# Reading a Minibinder Interface on the MgtE N-Terminal Domain

An exposed tryptophan near the end of a helix is the most distinctive feature of this site: a broad aromatic surface with acidic residues close by. It belongs to the N-terminal domain of the magnesium transporter MgtE from *Vibrio parahaemolyticus*.

Target sequence: MMIDSSQLQINRKVPHLLAEIIKAIESTEDLSFLKDYQEAQIANILESVNIAYRKRVIEAVPPEKYWTVLNLLRYDTAKHIHQSLNKELQHERLAYITDSELIIFADFLPTEFVDEYLIDQSEESVAHIQQALSYEITKWGDMPSRIF

Starting minibinder, 63 residues in three helices: NERRRRRLRRRIKILYFIGRRRAARRGDAELEEIADRAYEAALENDDDAAAERLLAELLERMN

Predicted starting complex, target first:
Amino acid sequence: MMIDSSQLQINRKVPHLLAEIIKAIESTEDLSFLKDYQEAQIANILESVNIAYRKRVIEAVPPEKYWTVLNLLRYDTAKHIHQSLNKELQHERLAYITDSELIIFADFLPTEFVDEYLIDQSEESVAHIQQALSYEITKWGDMPSRIF
Amino acid sequence: NERRRRRLRRRIKILYFIGRRRAARRGDAELEEIADRAYEAALENDDDAAAERLLAELLERMN
């Protein structure tokens, strides 16, 4: 009996997806097909492509998948990609951030956004956030590369 | 190193706002001062040694 894992399927598809993305960019085709791929596949592509293609790829990712994709990247890659977006695109994507992603990415998030986010949280949510920061509990504190 | 600095900055950046709000609720001027100094050390001056000391003071006083 075999048990397939999503990691195995993702790894086997990365070379195919990379070629499809490069072909679409070079042929001036849209990248709307990215909506059909898992965040881990997209993250692997972003770590693999030429820096010049990263903006085009990340802009084609649905906004609701954005932080999940960034959370699978090396920290410096995620920071660079986020900072490469114009402010309107950044603002749109900030609407989808979660508590855990706020904690992970706080260093490069706008200070005013962090303030506003915390004002809107319940006392229970704030206590959870404080607890995570007090014990340095971080799943992605170093933003490990997940290119597989 | 850069990884440790990143963690220090993100912890203080978030805890600063929590601490300031709590200080206001409690009327705790010392907590407010500790939070302000921690933020300045970590986010404005890149003074890692001061920021680490002030983070510890901040966490202790927030409880």

That tryptophan is the target's W140. Around it lie greasy residues such as L102, I103, L133 and I137, and the acids D107, D115, E123, E136 and D142. Binder helix 1 makes most of the starting contacts. All structures and all binding effects described here are computed by a prediction model; none was measured in a laboratory.

## 1. R3Y, R11Y, I14W and I18V

What happens when these four mutations enter helix 1 together? The design is much less likely to bind, by the model, and the working design stays unchanged. Originally, R11 hydrogen-bonds to the target's backbone at L133 and S134 and pairs with E136, while I14 sits among L102, I103, A106, L118 and L133. I18 touches V126; R3 has no steady partner. No reliable new placement emerges. Tryptophan may be too bulky for I14's pocket, but the four effects cannot be separated.

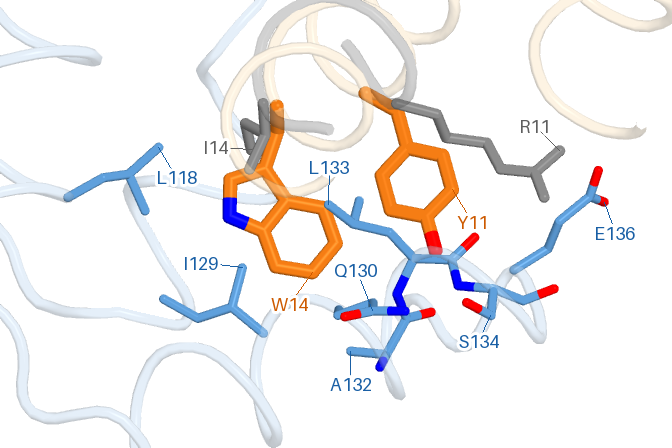
Binder mutations I14W and R11Y laid onto the earlier pose, old side chains gray, new ones orange and target residues blue, including L118, L133 and E136. Throughout, dashed lines are the polar contacts of just the one model drawn; the discussion ignores those that don't recur across predictions.

## 2. R10Q, I14L, I18W and M62R

How does the starting design respond to three mutations in helix 1 and one in helix 3? This set is predicted to destabilize the complex severely, so it is not kept. Before the change, R10 grazes several target residues, including D107 and W140; I14 fills its greasy pocket, I18 meets V126, and M62 lies against Q130. The new contacts cannot be read with confidence. One possible cause is crowding by the large tryptophan at position 18.

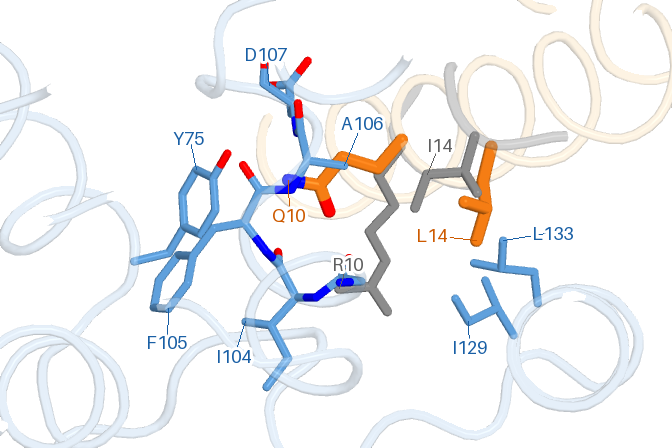
Binder mutations I14L and R10Q laid onto the earlier pose, with target residues including I103, I104, D107 and L133.

## 3. R11N, I14L, I18V and N63T

Can shorter or reshaped side chains serve at these positions? By the model, this design is less likely to bind, and the working design stands. L14 keeps its neighbors except L118, and V18 still meets V126. N11, however, gives up R11's hydrogen bonds and its salt bridge with E136, touching I137 instead, while T63 loses a faint contact with Q130. The pose shifts, and binder R21 now pairs with E123. Asparagine is probably too short and uncharged to replace R11's contacts, though the mutations are not tested apart.

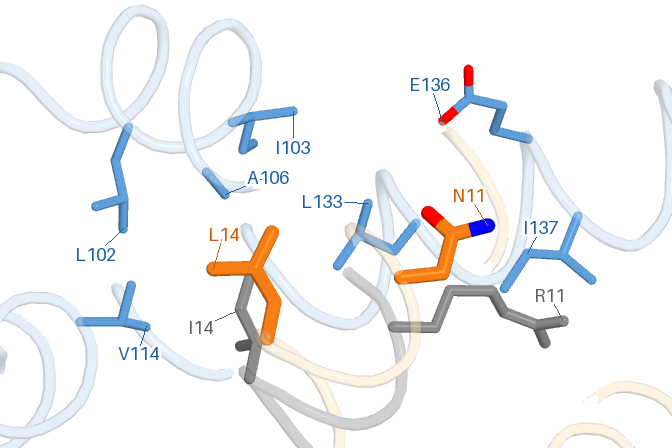
Binder mutations I14L and R11N, with target residues including L102, I103, L133, E136 and I137.

## 4. R21M and R22M

What if two neighboring arginines in helix 1 become methionines? The complex is predicted to be strongly destabilized, and both arginines remain. R21 hydrogen-bonds to the backbone of the target's L118, and R22 hydrogen-bonds to Q130. The model offers no dependable pose for the replacements. Methionine lacks arginine's charge and hydrogen-bonding ability, which likely matters here, but the pair is changed as a unit.

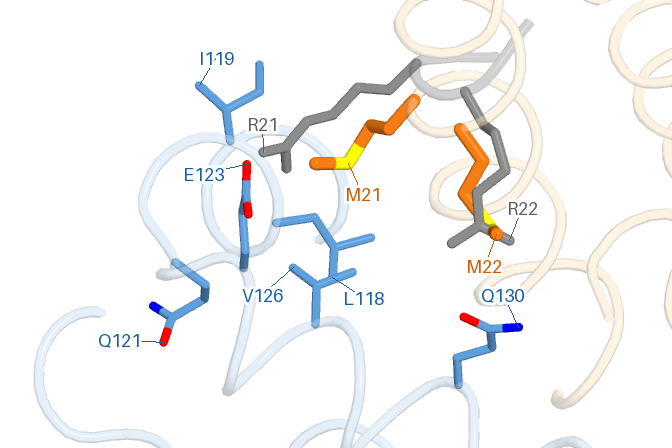
Binder mutations R21M and R22M, with target residues including L118, E123, V126 and Q130.

## 5. R3E and F17P

What do a charge reversal near the start of helix 1 and a proline in its middle do? Together they make binding less likely, by the model, and are set aside. Position 3 has no steady contact either way. F17 begins against T111, V114 and D115; P17 ends up against L133 in a shifted pose. I14 moves to V126 and Q130, and R10 pairs with E123. Proline tends to disrupt helices, a plausible reason for the change.

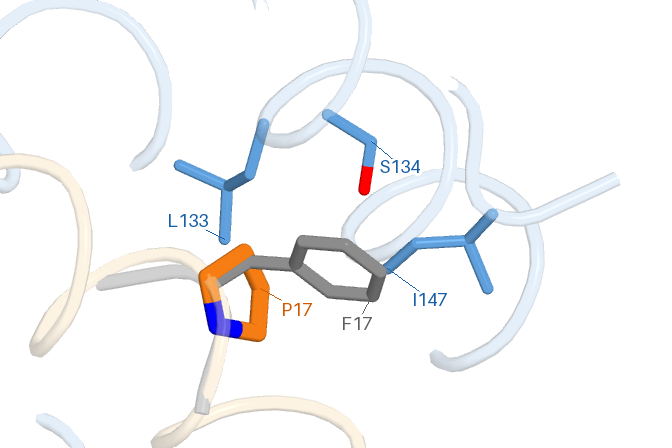
Binder mutation F17P, the old binder laid onto the new pose, with target residues L133, S134 and I147.

## 6. A29E, A38L, R53E and A56R

Do mutations away from the main contacts matter? This design, altered in helices 2 and 3, is predicted to destabilize the complex, and none of the four is carried forward. All these positions start without steady target contacts, and only R56 gains one, a faint brush with I147. The pose shifts: binder K13 meets V114, while R21 hydrogen-bonds to the backbone of Q121 and pairs with E123. Those gains do not explain the poorer prediction.

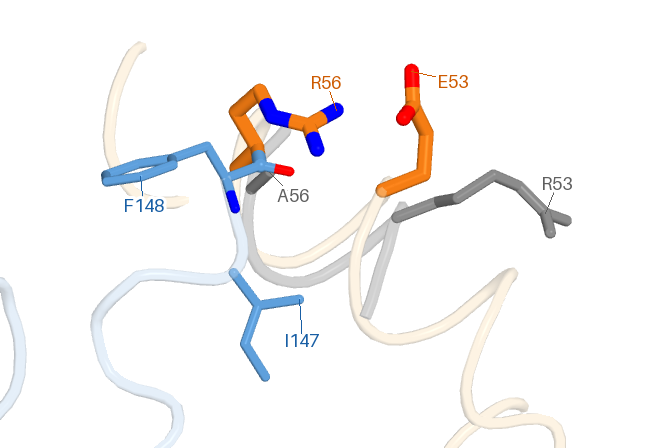
Binder mutations A56R and R53E, with target residues I147 and F148.

## 7. R6L, F17N, I18N and Y39T

How does the interface take a greasy residue at position 6 and smaller polar ones at 17, 18 and 39? It is much less likely to hold, by the model, and the working design is untouched. R6 lies beside Y75 and D107, F17 meets T111, V114 and D115, I18 touches V126, and helix 2's Y39 hydrogen-bonds to T111. None of these contacts can be traced confidently afterward. Polar asparagine may be a poor substitute for the hydrophobic pair, but the set hides individual effects.

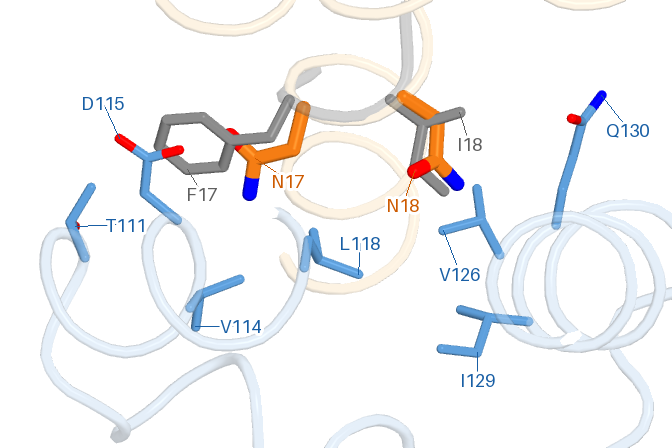
Binder mutations F17N and I18N laid onto the earlier pose, with target residues including T111, V114, D115 and V126.

## 8. R4F, R9L, E52K and E57Q

What follows from two greasy mutations in helix 1 and two changes of charge in helix 3? The model predicts a more stable complex, and all four enter the working design. F4 and K52, previously without steady partners at those positions, now rest against W140. L9 merely grazes D107, where R9 had a salt bridge, and position 57 stays out of contact. The pose also shifts. Phenylalanine's aromatic ring plausibly suits W140, though credit belongs to the group.

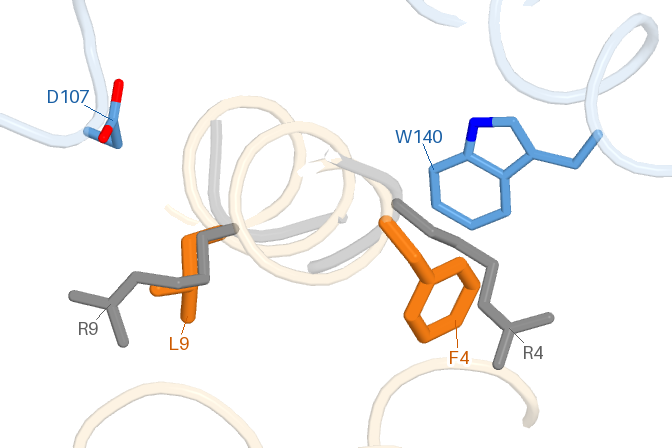
Binder mutations R9L and R4F, with target residues D107 and W140.

## 9. F17P

What does proline at position 17 do by itself? It is predicted to destabilize the complex greatly, and F17 stays. In the working design, that phenylalanine sits against T111, V114 and D115; with proline, the model gives no trustworthy arrangement. This time the effect belongs to one mutation. Loss of the large aromatic side chain may be responsible, although proline's effect on the helix cannot be ruled out.

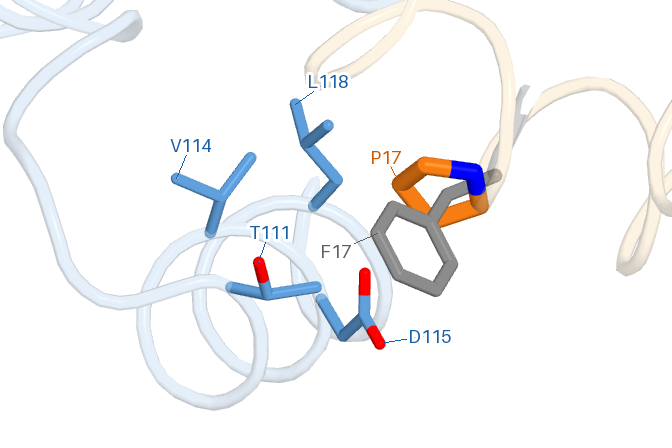
Binder mutation F17P, with target residues T111, V114, D115 and L118.

## 10. R10I

Can isoleucine replace the arginine at position 10? By the model, binding becomes far less likely, and R10 is retained. Its side chain hydrogen-bonds to the backbone of the target's I104 and rests against I104 and A106. The isoleucine version has no pose firm enough to interpret. Since isoleucine cannot make a side-chain hydrogen bond, losing that link is a likely cause.

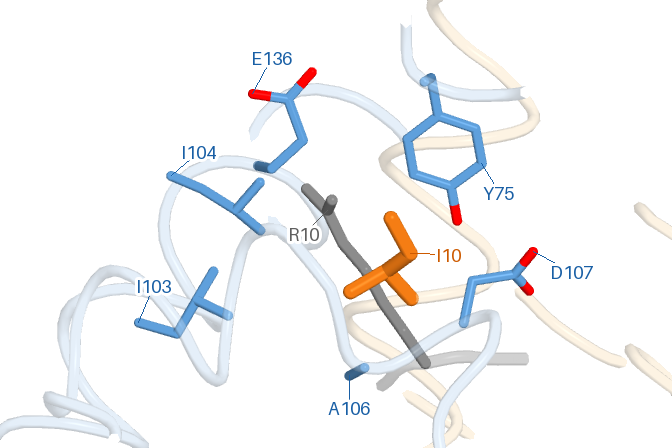
Binder mutation R10I, with target residues including Y75, I104, A106 and D107.

## 11. F17N and M62I

How do a polar mutation in helix 1 and a reshaped greasy side chain in helix 3 fare together? The complex is predicted to be heavily destabilized, and the working design does not change. F17 contacts T111, V114 and D115, while M62 lies against Q130. Afterward, neither replacement can be placed securely. Asparagine lacks the phenylalanine's aromatic bulk, a possible reason, but M62I's share is unknown.

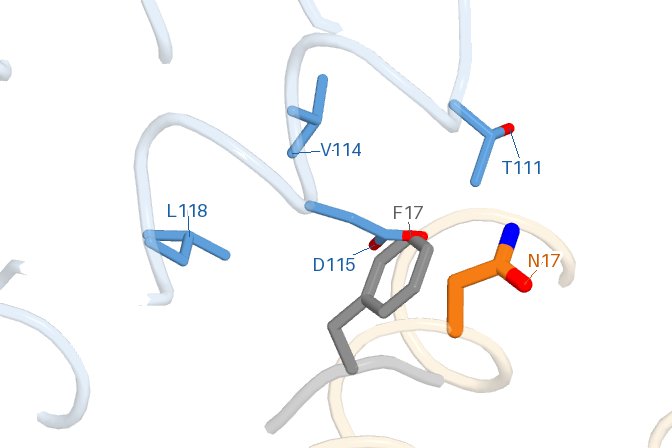
Binder mutation F17N, with target residues T111, V114, D115 and L118.

## 12. F4Y and L8P

What if the two helix 1 residues beside W140 become tyrosine and proline? Binding is much less likely, by the model, so F4 and L8 remain. Y4 moves from W140 to F148, while P8 still touches W140. Elsewhere, R10 loses its hydrogen bond to the I104 backbone and R11 loses its bond to the L133 backbone. Proline may disturb the helix carrying these arginines, but neither mutation is isolated.

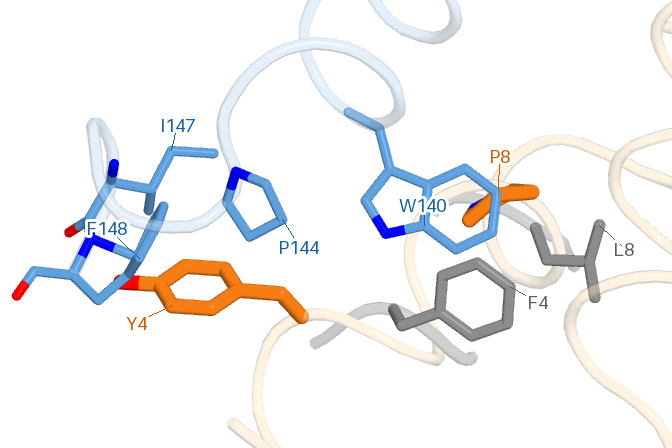
Binder mutations F4Y and L8P, with target residues W140, P144, I147 and F148.

## 13. R7F and R21Q

Does an aromatic residue at position 7, joined by glutamine at 21, help or hurt? The pair is predicted to destabilize the complex and is not adopted. F7 rests on E136, I137 and W140, where R7 only skims E136 and W140. Q21 stays beside I119 and gains hydrogen bonds to D115, while R11 loses its bond to the L133 backbone. On balance, these contacts do not account for the result.

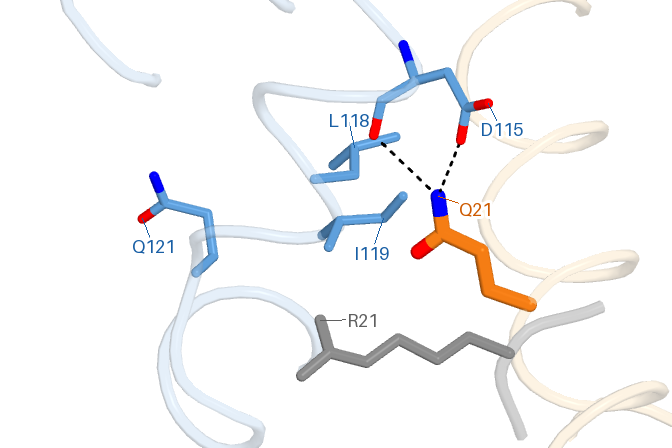
Binder mutation R21Q, with target residues D115, L118, I119 and Q121.

## 14. R7K and L43W

What does a lysine at position 7 do alongside a tryptophan in helix 2? This design is more likely to bind, by the model, and both mutations join the working design. K7 settles against W140, which R7 only skimmed. W43 reaches D107, whereas L43 had no steady partner. Tryptophan's greater size may explain the new reach, but the improvement belongs to the pair.

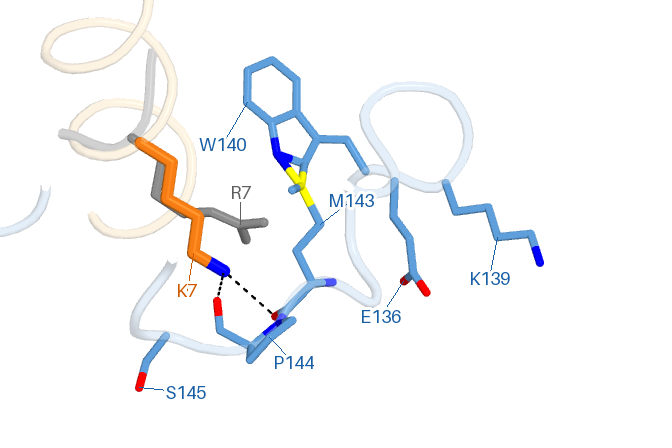
Binder mutation R7K, with target residues including E136, W140, M143 and P144.

## 15. K13L and M62I

Can greasy side chains stand in for K13 in helix 1 and M62 in helix 3? Together they are predicted to destabilize the complex strongly, and the original residues stay. K13 hydrogen-bonds to the backbone at A106 and L109 and lies against V114; M62 touches Q130. No dependable contacts can be assigned to the replacements. Leucine cannot supply K13's hydrogen bonds, a likely but unisolated contribution.

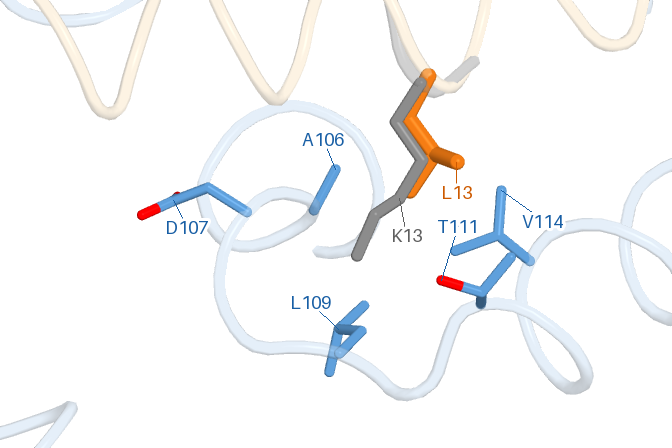
Binder mutation K13L laid onto the earlier pose, with target residues including A106, D107, L109 and V114.

## 16. R11Y

What does tyrosine do at position 11 without other new mutations? It makes the design more likely to bind, by the model, and becomes part of the working design. R11 hydrogen-bonds to the L133 backbone and touches L133, I137 and W140. Y11 gives up that bond but spreads across I103, L133, E136, I137 and W140, while I14 loses its contact with L118. An aromatic ring plausibly suits this largely greasy patch. In the first design, the same mutation arrived with three others, so that result does not judge it alone.

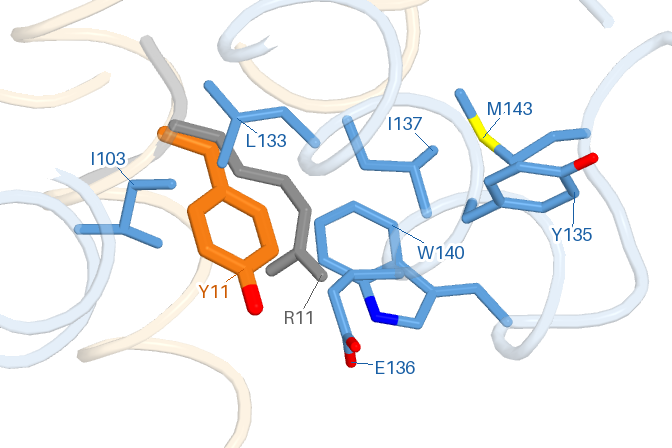
Binder mutation R11Y, with target residues including I103, L133, E136, I137 and W140.

## 17. F4M, R6H, K52R and L59T

How does the working design handle two mutations in helix 1 and two in helix 3? It becomes much less likely to bind, by the model, and all four are left out. M4 swaps W140 for M143. H6 keeps Y75 and gains a hydrogen bond to D107, but R52 loses K52's salt bridge with D142 and moves to F148. T59 only skims S134 and I137, where L59 sat firmly against I137 and I147. Threonine's smaller, more polar side chain may weaken that greasy contact, though the blame cannot be divided.

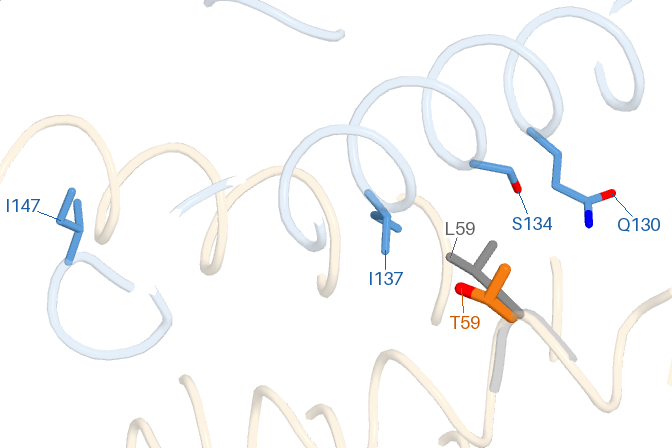
Binder mutation L59T, with target residues Q130, S134, I137 and I147.

## The best design

The best design is the one reached with R11Y. It also carries R4F, R7K, R9L, L43W, E52K and E57Q, and is predicted to be far more likely to bind than the starting design.

Final sequence: NERFRRKLLRYIKILYFIGRRRAARRGDAELEEIADRAYEAAWENDDDAAAKRLLAQLLERMN

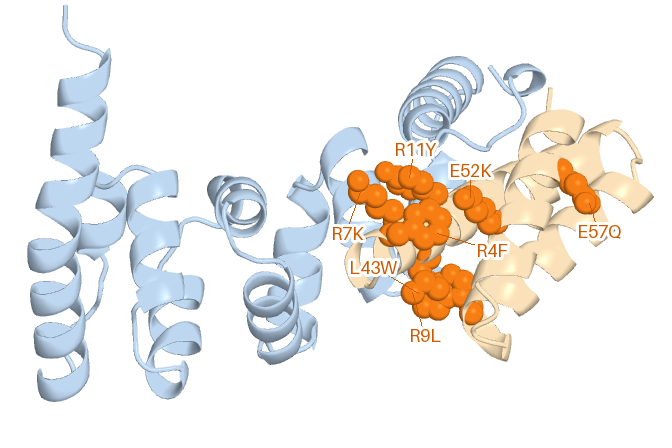
The whole final complex, target pale blue and binder pale orange, with side chains that differ from the start as orange spheres.

## What this target wants from a binder

The predictions favor a helix 1 that combines greasy and aromatic contacts with well-placed polar ones. The clearest evidence comes from single mutations: keep F17 against T111, V114 and D115, keep R10 near the I104 backbone and D107, and place tyrosine at 11 across the patch from I103 to W140.

Other preferences carry more doubt because mutations came together. F4 and L8 appear well suited to W140, and I14 to the pocket around L102, I103, A106 and L133. K13 seems useful for its hydrogen bonds to the target's backbone, and R21 and R22 for their polar contacts near D115 and Q130. In helix 2, W43 can reach D107. In helix 3, K52 pairs with D142 and L59 covers I137 and I147.

The predictions advise against proline at 17, and make it suspect at 8. They also caution against asparagine at 17, and against trading the arginines at 10, 21 and 22 for greasy residues. Finally, a new contact is not proof of improvement: several designs gain contacts yet are predicted to bind less well.